# Designing an antibody Fv against a Microbacteriaceae nucleotidyltransferase domain protein

This site mixes nonpolar side chains with charged groups and exposed backbone, spread over helices, strands and loops. A binder has to cover the nonpolar surface while finding partners for the polar groups it buries. The target is a nucleotidyltransferase domain-containing protein from Microbacteriaceae, possibly a single domain of it.

Target sequence: MRTQSPLSVITPTVDGDVLAVLARADQAFTISEIRSLVGGRSPEGIRRALARLADEGIVLTQVAGRTALYRLNRDHLAAPSVIALAHLSETLLERLVAELQGWRERPVYAALFGSAARRDMHAASDLDLFLLQPDDHSEDWDEQVATLVRRARGWTGNDPRVLQLAESDARDAAAEDPVLQSVADEGVPLVGAPGAFRRLIGAR

Starting Fv: VH: QVQLQQSGPGLVKPSGTLSLTCAVSGASILDFHFLSWVRQSPGRGLEWIGGIYVSGSTNYSPSLKSRVTMSVDQPKNQFSLHLTSVTAADTAVYYCARRTFLITYWGQGTLVTVSS VL: DIQLTQSPSSLSVSVGDRVTITCRASQALNVFLAWYQQKPGKAPKLLLYAIDSLESGVPSRFSGSGSGTDFTLTISSLQPEDFATYYCQHKFKEWFFGGGTKVEIK

The predicted pose of the binder on its target:
Amino acid sequence: MRTQSPLSVITPTVDGDVLAVLARADQAFTISEIRSLVGGRSPEGIRRALARLADEGIVLTQVAGRTALYRLNRDHLAAPSVIALAHLSETLLERLVAELQGWRERPVYAALFGSAARRDMHAASDLDLFLLQPDDHSEDWDEQVATLVRRARGWTGNDPRVLQLAESDARDAAAEDPVLQSVADEGVPLVGAPGAFRRLIGAR
Amino acid sequence: QVQLQQSGPGLVKPSGTLSLTCAVSGASILDFHFLSWVRQSPGRGLEWIGGIYVSGSTNYSPSLKSRVTMSVDQPKNQFSLHLTSVTAADTAVYYCARRTFLITYWGQGTLVTVSS
Amino acid sequence: DIQLTQSPSSLSVSVGDRVTITCRASQALNVFLAWYQQKPGKAPKLLLYAIDSLESGVPSRFSGSGSGTDFTLTISSLQPEDFATYYCQHKFKEWFFGGGTKVEIK
């Protein structure tokens, strides 16, 4: 699963990327606007994808002056499913929060970081998770992490990588560790206060 | 610019049905992860009524679940609240809301009075 | 079922005072804790989300802190426009609100 290209789990084609763009807003787009939002695709490739999707009726075409405009056909029976697929990244974040909320030994801070948080994943990208441990954690911690990793692998098909540090170790390592700065700058918070974490590591 | 505009009658008779609609402008209703209704009364404060996911799945407050339905009207870009068997205790300001992962945005509010 | 207990229920304060409002949860919360300001006849206005993240356009005199079950909203130096009612909220699949704290002029 790639958070920036969620339909790639079903179709790793231009069609999926175009559908993801059209599914996130009920408006008409020019090919130029779609290309800007998709990135890395030729105008010809996008035009051909739009033609195929229009033949299936999932994309509507309209003309405004000399410009062709394209939108998702939200009356199509497939539209709710396409929109749900376009929101897989939000679903992932909610599942991660729910898992961590169920822990007996909760992290002081937790975040999704790396390429998943930046929304620039590749097919082989890891799912990077940061966990700030309490200094006095027990063996329950290791079991909880193992369960999270197994579940996140099942949900996404990605390889979860957990960076974990005790609170005191993070404080000692903080100002010059580029990974901790990446967590602070780009991380999506799941547990704990982002401002408190930034102060802990001296990231201001 | 995305806006939430509420409509519906401000007066409902006891034992009747409270019906409110929230119209979205500037974006599709399907662009939101979760759409919700909240009410506020002097005796109860802010109370969550329930919500509807973009998938069509609903989640209702346990205390109101037996009397609540919510729906999405995609062609009209609207979502609606229906609360049945109302009493004076249902008199409140009703808000529609939309949610991103971290942030909630609110409509303007509608006072609904349950009175004979 | 999560219950949020705000304290105090009301405050009498002067401009320039430091204000502290607490929100206590019946069980440990996740990141989805928010604070709202509400003035009479208006919808709630978001101040803070994710426990201590400041919403765009909100003055830096507002700050949040807390973890687990105990959370705090602080106004470092109260301004005349800050007289209002303040609510904490926990949101995930279900939404829960605190009872509110009314901040009044002394």
């Amino acid at each position: 699963m790639r958070t920036q290209s969620p339909l790639s789990v079903i179709t790793p084609t231009v069609d999926g990327d175009v559908l993801a763009v059209l599914a996130r807003a009920d408006q008409a787009f020019t090919i130029s606007e779609i290309r800007s939002l998709v990135g890395g695709r030729s105008p010809e490739g996008i035009r051909r994808a739009l033609a195929r999707l229009a033949d299936e009726g999932i994309v509507l075409t309209q003309v405004a002056g000399r410009t062709a405009l394209y939108r998702l056909n939200r009356d199509h029976l497939a539209a709710p499913s396409v929109i749900a697929l376009a929101h897989l990244s939000e679903t992932l974040l909610e599942r991660l929060v729910a898992e961590l909320q169920g822990w007996r030994e909760r992290p002081v801070y937790a975040a999704l970081f790396g390429s998943a948080a930046r929304r620039d994943m590749h097919a082989a990208s890891d799912l990077d998770l940061f966990l700030l441990q309490p200094d006095d954690h027990s063996e329950d911690w290791d079991e909880q992490v193992a369960t999270l990793v197994r579940r996140a692998r099942g949900w996404t098909g990605n390889d979860p990588r957990v960076l974990q540090l005790a609170e005191s170790d993070a404080r000692d390592a903080a100002a010059e560790d580029p990974v901790l700065q990446s967590v602070a700058d780009e991380g999506v918070p799941l547990v704990g206060a982002p401002g408190a974490f930034r102060r802990l590591i001296g990231a201001r | 610019q995305v806006q939430l505009q509420q409509s519906g009658p401000g007066l409902v008779k006891p034992s009747g049905t409270l019906s409110l609609t929230c119209a979205v402008s500037g974006a599709s209703i399907l662009d939101f992860h979760f759409l919700s209704w909240v009410r506020q009364s002097p005796g109860r404060g802010l109370e969550w009524i329930g919500g509807i996911y973009v998938s069509g799945s609903t989640n209702y407050s346990p205390s109101l679940k037996s009397r609540v339905t919510m729906s999405v009207d995609q062609p009209k870009n609207q979502f609606s609240l229906h609360l049945t068997s109302v009493t004076a205790a249902d008199t409140a300001v009703y808000y529609c809301a939309r949610r991103t992962f971290l942030i909630t945005y609110w409509g303007q509010g509608t006072l609904v009075t349950v009175s004979s | 079922d999560i219950q949020l207990t705000q304290s105090p229920s009301s405050l009498s304060v002067s401009v320039g005072d430091r204000v502290t409002i607490t929100c206590r949860a019946s069980q440990a919360l996740n990141v989805f804790l928010a604070w709202y300001q509400q003035k009479p006849g208006k919808a709630p206005k978001l101040l803070l989300y994710a426990i201590d993240s400041l919403e765009s356009g909100v003055p830096s005199r507002f700050s949040g802190s807390g973890s687990g079950t105990d959370f705090t909203l602080t106004i470092s130096s109260l301004q005349p426009e800050d007289f209002a009612t303040y609510y904490c909220q926990h949101k995930f699949k279900e939404w829960f609100f605190g009872g509110g704290t009314k901040v009044e002029i002394k």

All structures and binding outcomes here are computed, and none has been tested by experiment. Residues are numbered sequentially along each chain, not by an antibody scheme. Each variant is built on, and compared with, the current lead.

## Heavy-chain aspartate 31 to phenylalanine

Changing aspartate 31 to phenylalanine in CDR-H1 is predicted to weaken binding greatly. The aspartate forms a salt bridge with target Arg74 and hydrogen bonds to the backbone of target Asp26, while its own backbone bonds to target His87. The variant cannot be placed reliably, perhaps because a ring cannot replace those side-chain bonds. The starting design remains the lead.

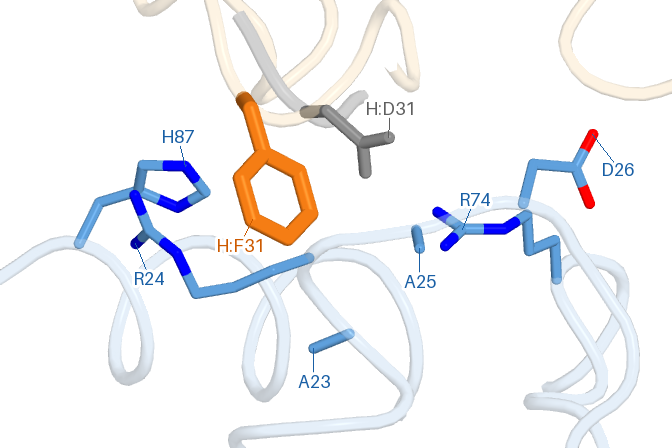
Heavy-chain aspartate 31 to phenylalanine near target Asp26, Arg74 and His87, with the old side chain gray, the new one orange and target residues blue. Each close-up shows one of several predicted models, with close polar atoms joined by dashes; the text counts only contacts that most of the models share.

## Heavy-chain histidine 33 to phenylalanine

The calculation favors histidine 33 to phenylalanine, also in CDR-H1. Histidine lies against target Glu90 and Glu94 and hydrogen bonds to the latter. Phenylalanine gives up the bond, keeps both neighbors and adds target His87, suggesting that covering this helix face matters more here than polar pairing. This variant becomes the current lead.

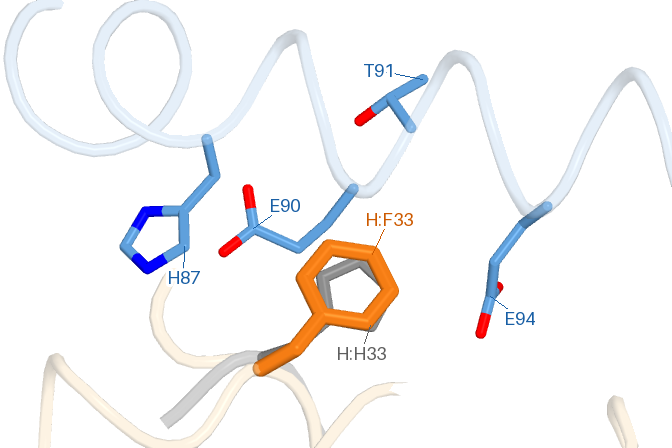
Heavy-chain histidine 33 to phenylalanine beside target His87, Glu90 and Glu94.

## Heavy-chain aspartate 31 to phenylalanine with light-chain lysine 93 to proline

Predicted binding is stronger when heavy-chain aspartate 31 to phenylalanine is combined with light-chain lysine 93 to proline. In the current lead, Asp31 has already lost its polar contacts and only grazes target Arg24. Phe31 nestles among target Ala23, Arg24, Ala25, Asp26, Leu72 and Ile83, and the backbone of heavy-chain Ser28 gains a hydrogen bond to target Asp26. Neither residue at light-chain 93, in CDR-L3, keeps in contact with the target.

Having no salt bridge left to lose may explain why phenylalanine is now accepted, but the proline could also contribute by shaping its loop. Both substitutions are carried forward.

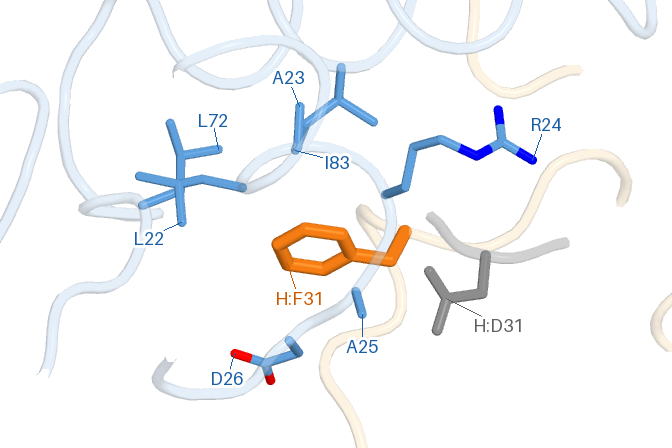
Heavy-chain aspartate 31 to phenylalanine among target Ala23, Ala25, Leu72 and Ile83, with the old binder laid onto the new pose.

## Light-chain valine 31 to tyrosine

Valine 31 to tyrosine in CDR-L1 is strongly disfavored by the calculation and is dropped. Valine rests on target Pro189 and Leu190 and makes a backbone-to-backbone hydrogen bond with Leu190. Tyrosine reaches target Gly192 and bonds to the Pro189 backbone, but the Leu190 bond disappears. Heavy-chain Phe101 also loses target Val97 and Val188, so the larger ring probably displaces neighboring loops.

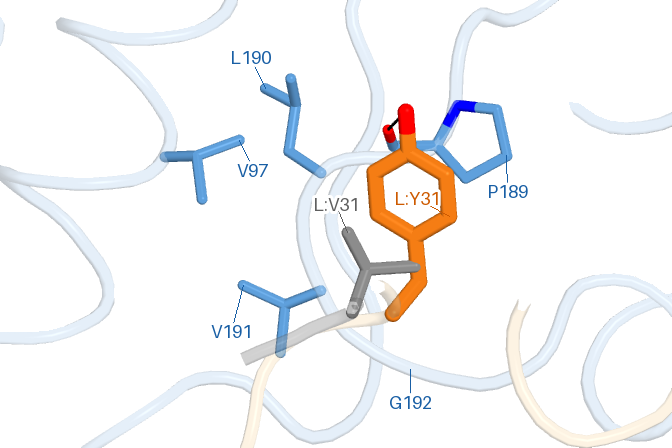
Light-chain valine 31 to tyrosine against target Pro189, Leu190 and Gly192.

## Light-chain asparagine 30 to threonine

With asparagine 30 to threonine in CDR-L1, predicted binding is essentially unchanged. Asparagine touches target Val97 and hydrogen bonds to target Gln101. Threonine instead packs against both and against target Val191, apparently an even trade. The lead keeps asparagine.

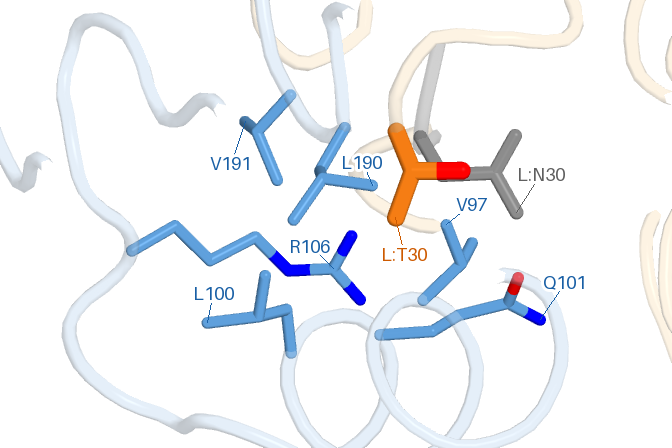
Light-chain asparagine 30 to threonine near target Val97, Gln101 and Val191.

## Heavy-chain leucine 30 to asparagine

Predicted binding is much weaker for leucine 30 to asparagine in CDR-H1. Leucine covers target Pro80 and Ile83, whereas the variant has no dependable pose. A polar amide is probably a poor match for this nonpolar patch, and leucine stays.

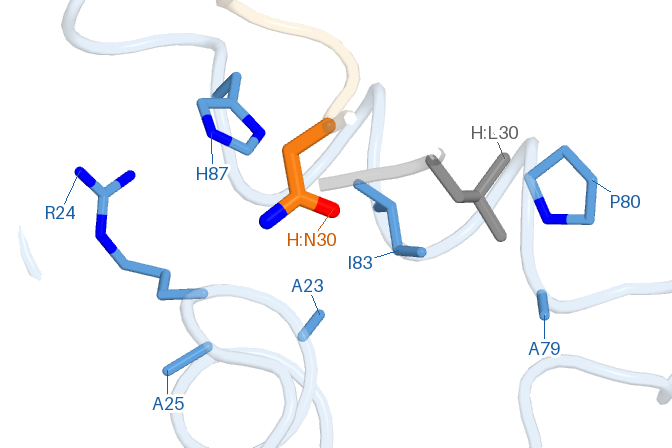
Heavy-chain leucine 30 to asparagine near target Pro80 and Ile83, with the variant laid onto the earlier pose.

## Heavy-chain serine 55 to phenylalanine

Serine 55 to phenylalanine in CDR-H2 is predicted to weaken binding and is set aside. Serine only brushes target Ala84, while phenylalanine sits on Ala84 and Ile83. However, heavy-chain Phe31 loses target Ala23 and Ala25, and heavy-chain Ser28 loses its bond to target Asp26. The new packing seems to come at the expense of CDR-H1.

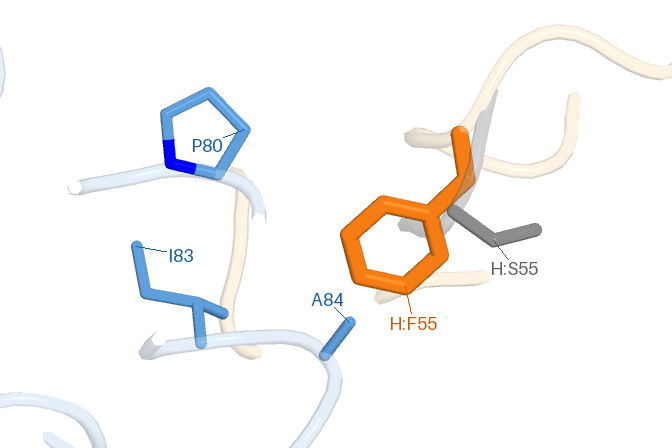
Heavy-chain serine 55 to phenylalanine beside target Ile83 and Ala84.

## Heavy-chain phenylalanine 33 to glutamine

The calculation heavily disfavors phenylalanine 33 to glutamine. The ring spans target His87, Glu90 and Glu94, and with glutamine the model settles on no trustworthy arrangement. Since polar histidine was tolerated, the likely problem is the loss of a flat, rigid ring. The lead is unchanged.

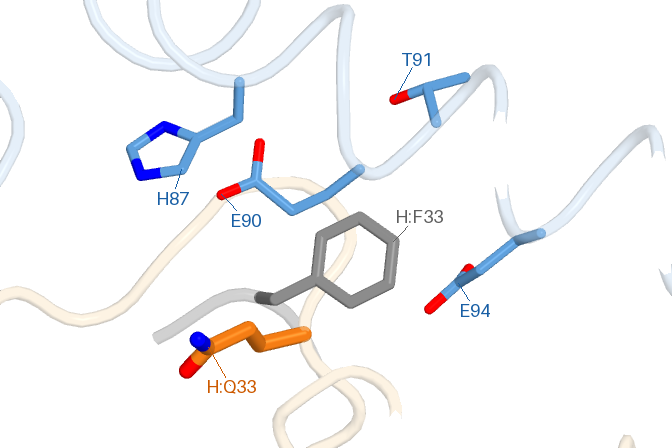
Heavy-chain phenylalanine 33 to glutamine facing target His87, Glu90 and Glu94.

## Heavy-chain phenylalanine 31 to leucine

Phenylalanine 31 to leucine gives weaker predicted binding. Leucine keeps target Ala23, Arg24 and Ala25 but not Asp26, Leu72 or Ile83, and heavy-chain Leu30 slips off target Pro80. New hydrogen bonds, from the Leu31 backbone to target His87 and from heavy-chain Ser28 to target Arg74, apparently fail to compensate. The ring's greater reach seems useful, and it is retained.

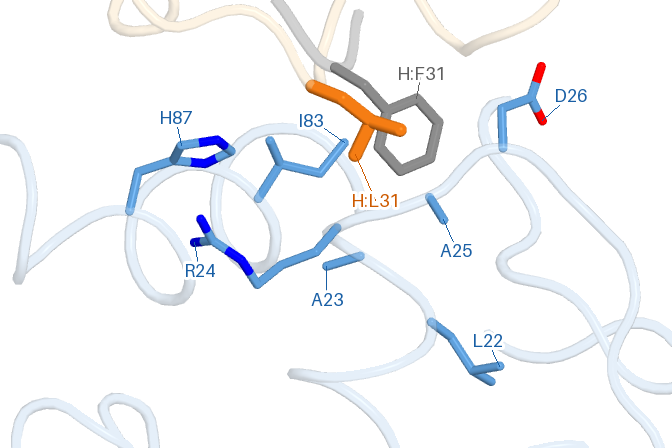
Heavy-chain phenylalanine 31 to leucine near target Ala23, Arg24, Ala25 and Ile83.

## Heavy-chain leucine 30 to isoleucine with tyrosine 53 to leucine

Together, leucine 30 to isoleucine and tyrosine 53 to leucine are disfavored by the calculation. Ile30 contacts target His87 in place of Pro80 and Ile83. In CDR-H2, Tyr53 lies against target Glu94 and hydrogen bonds to it, while Leu53 makes no lasting contact. Either loss could be responsible, and neither substitution is kept.

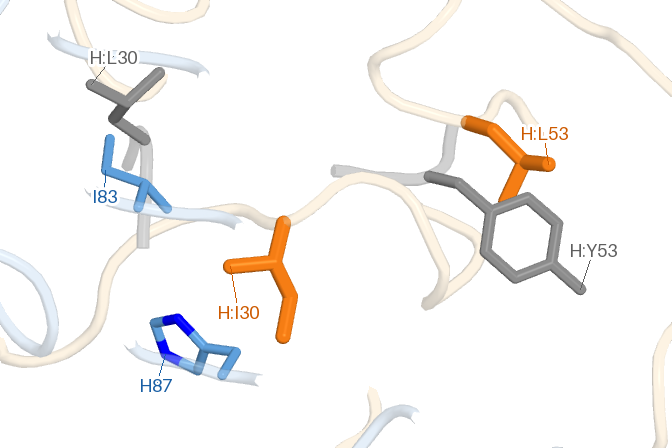
Heavy-chain leucine 30 to isoleucine and tyrosine 53 to leucine, with target Ile83 and His87 drawn and the old binder laid onto the new pose.

## Heavy-chain phenylalanine 101 to tyrosine

Phenylalanine 101 to tyrosine in CDR-H3 is predicted to strengthen binding. Both rings fit against target Leu93, Glu94, Val97 and Val188, and tyrosine adds a hydrogen bond to the backbone of target Pro189. Its hydroxyl appears to find a polar partner without sacrificing any packing. This variant becomes the current lead.

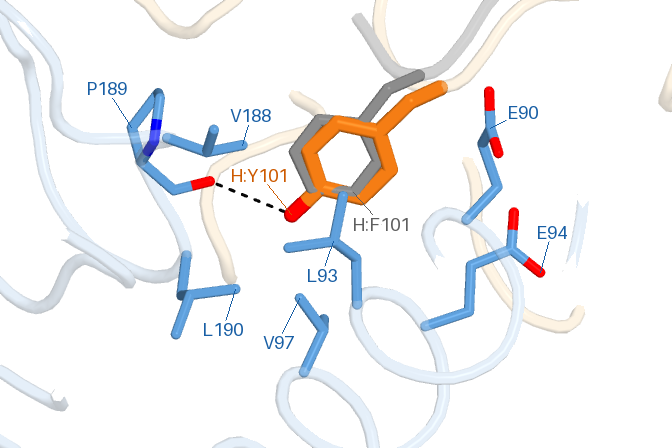
Heavy-chain phenylalanine 101 to tyrosine among target Leu93, Val97, Val188 and Pro189.

## Heavy-chain alanine 27 to tyrosine with serine 28 to arginine

Alanine 27 to tyrosine plus serine 28 to arginine leaves predicted binding far weaker. In CDR-H1, Ala27 skims target Asp26 and the Ser28 backbone bonds to it. The variant's placement is too uncertain to assign contacts. Crowding, or repulsion from target Arg24 and Arg74, is plausible, but the substitutions cannot be judged separately. Both are discarded.

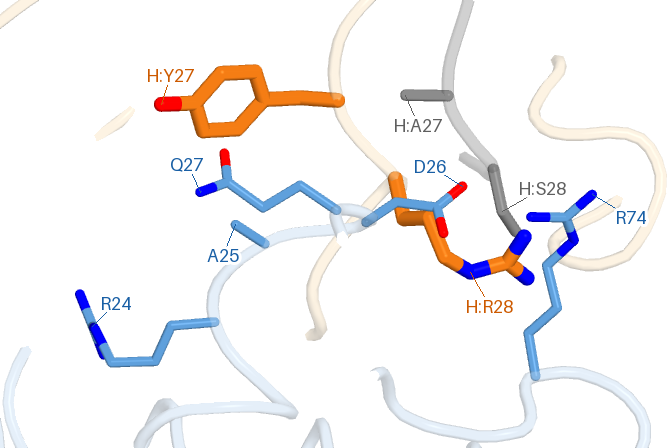
Heavy-chain alanine 27 to tyrosine and serine 28 to arginine near target Arg24, Asp26 and Arg74, with the variant laid onto the earlier pose.

## Heavy-chain phenylalanine 33 to isoleucine

Predicted binding weakens with phenylalanine 33 to isoleucine. Isoleucine keeps target Glu90 but loses His87 and Glu94. The heavy chain also loses the Tyr53 bond to target Glu94, the Val54 contact with target His87 and the Phe31 contact with target Leu72. Hydrophobicity alone seems insufficient at this position, so phenylalanine stays.

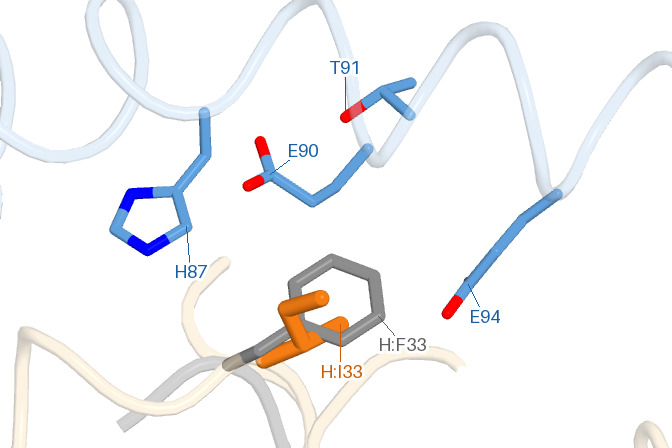
Heavy-chain phenylalanine 33 to isoleucine beside target His87, Glu90 and Glu94.

## Light-chain aspartate 52 to serine

Aspartate 52 to serine in CDR-L2 is predicted to weaken binding severely and is not adopted. The aspartate forms a salt bridge with target Arg199 and hydrogen bonds to the backbone of target Gly195 and Ala196, near the start of a helix, where negative charge is often welcome. Serine is shorter and neutral, which may be why no reliable pose emerges.

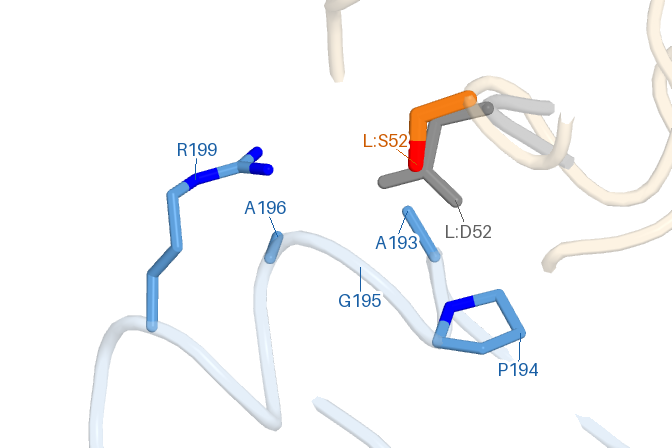
Light-chain aspartate 52 to serine near target Gly195, Ala196 and Arg199, with the variant laid onto the earlier pose.

## Heavy-chain tyrosine 101 to serine with leucine 102 to methionine

Tyrosine 101 to serine combined with leucine 102 to methionine is sharply disfavored by the calculation. Tyr101 covers target Leu93, Val97 and Val188 and bonds to Pro189, which Leu102 scarcely reaches. The model cannot position this variant with confidence. Losing the ring is the likelier cause, though it is not isolated, and the lead stands.

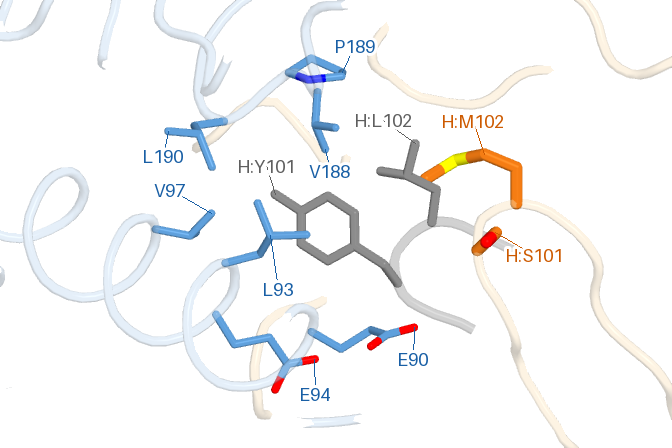
Heavy-chain tyrosine 101 to serine and leucine 102 to methionine near target Leu93, Val97 and Pro189, with the variant laid onto the earlier pose.

## The final design and what this target asks for

The best design carries heavy-chain Phe31, Phe33 and Tyr101 with light-chain Pro93. Its interface is confidently modelled, and its predicted binding is far stronger than that of the start.

Final Fv: VH: QVQLQQSGPGLVKPSGTLSLTCAVSGASILFFFFLSWVRQSPGRGLEWIGGIYVSGSTNYSPSLKSRVTMSVDQPKNQFSLHLTSVTAADTAVYYCARRTYLITYWGQGTLVTVSS VL: DIQLTQSPSSLSVSVGDRVTITCRASQALNVFLAWYQQKPGKAPKLLLYAIDSLESGVPSRFSGSGSGTDFTLTISSLQPEDFATYYCQHKFPEWFFGGGTKVEIK

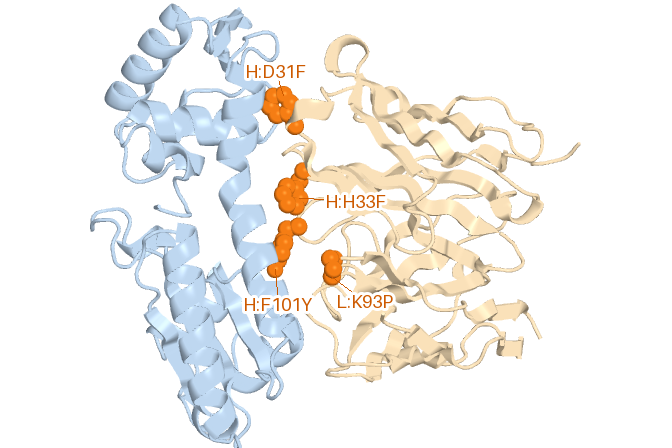
The final complex, with the target pale blue, the binder pale orange and side chains that differ from the start as orange spheres.

On the heavy chain, the predictions favor phenylalanine at 33 across the target's His87 to Glu94 helix face, and tyrosine at 101 to cover target Leu93, Val97 and Val188 while bonding to the Pro189 backbone. They favor leucine at 30 over target Pro80 and Ile83. Phenylalanine at 31 reaches target Leu72 and Ile83, but is favored only alongside heavy-chain Phe33 and light-chain Pro93. Heavy-chain Tyr53 and Arg99 supply polar partners for target Glu94, although neither was tested alone.

On the light chain, they favor aspartate at 52 for target Arg199 and the nearby backbone, and compact valine at 31 against target Pro189 and Leu190. Position 30 accepts asparagine or threonine.

The predictions argue against removing the heavy-chain rings, putting a polar amide at heavy-chain 30 or losing the carboxylate at light-chain 52. They also disfavor large rings at light-chain 31 and heavy-chain 55, where local gains come with losses elsewhere in the interface.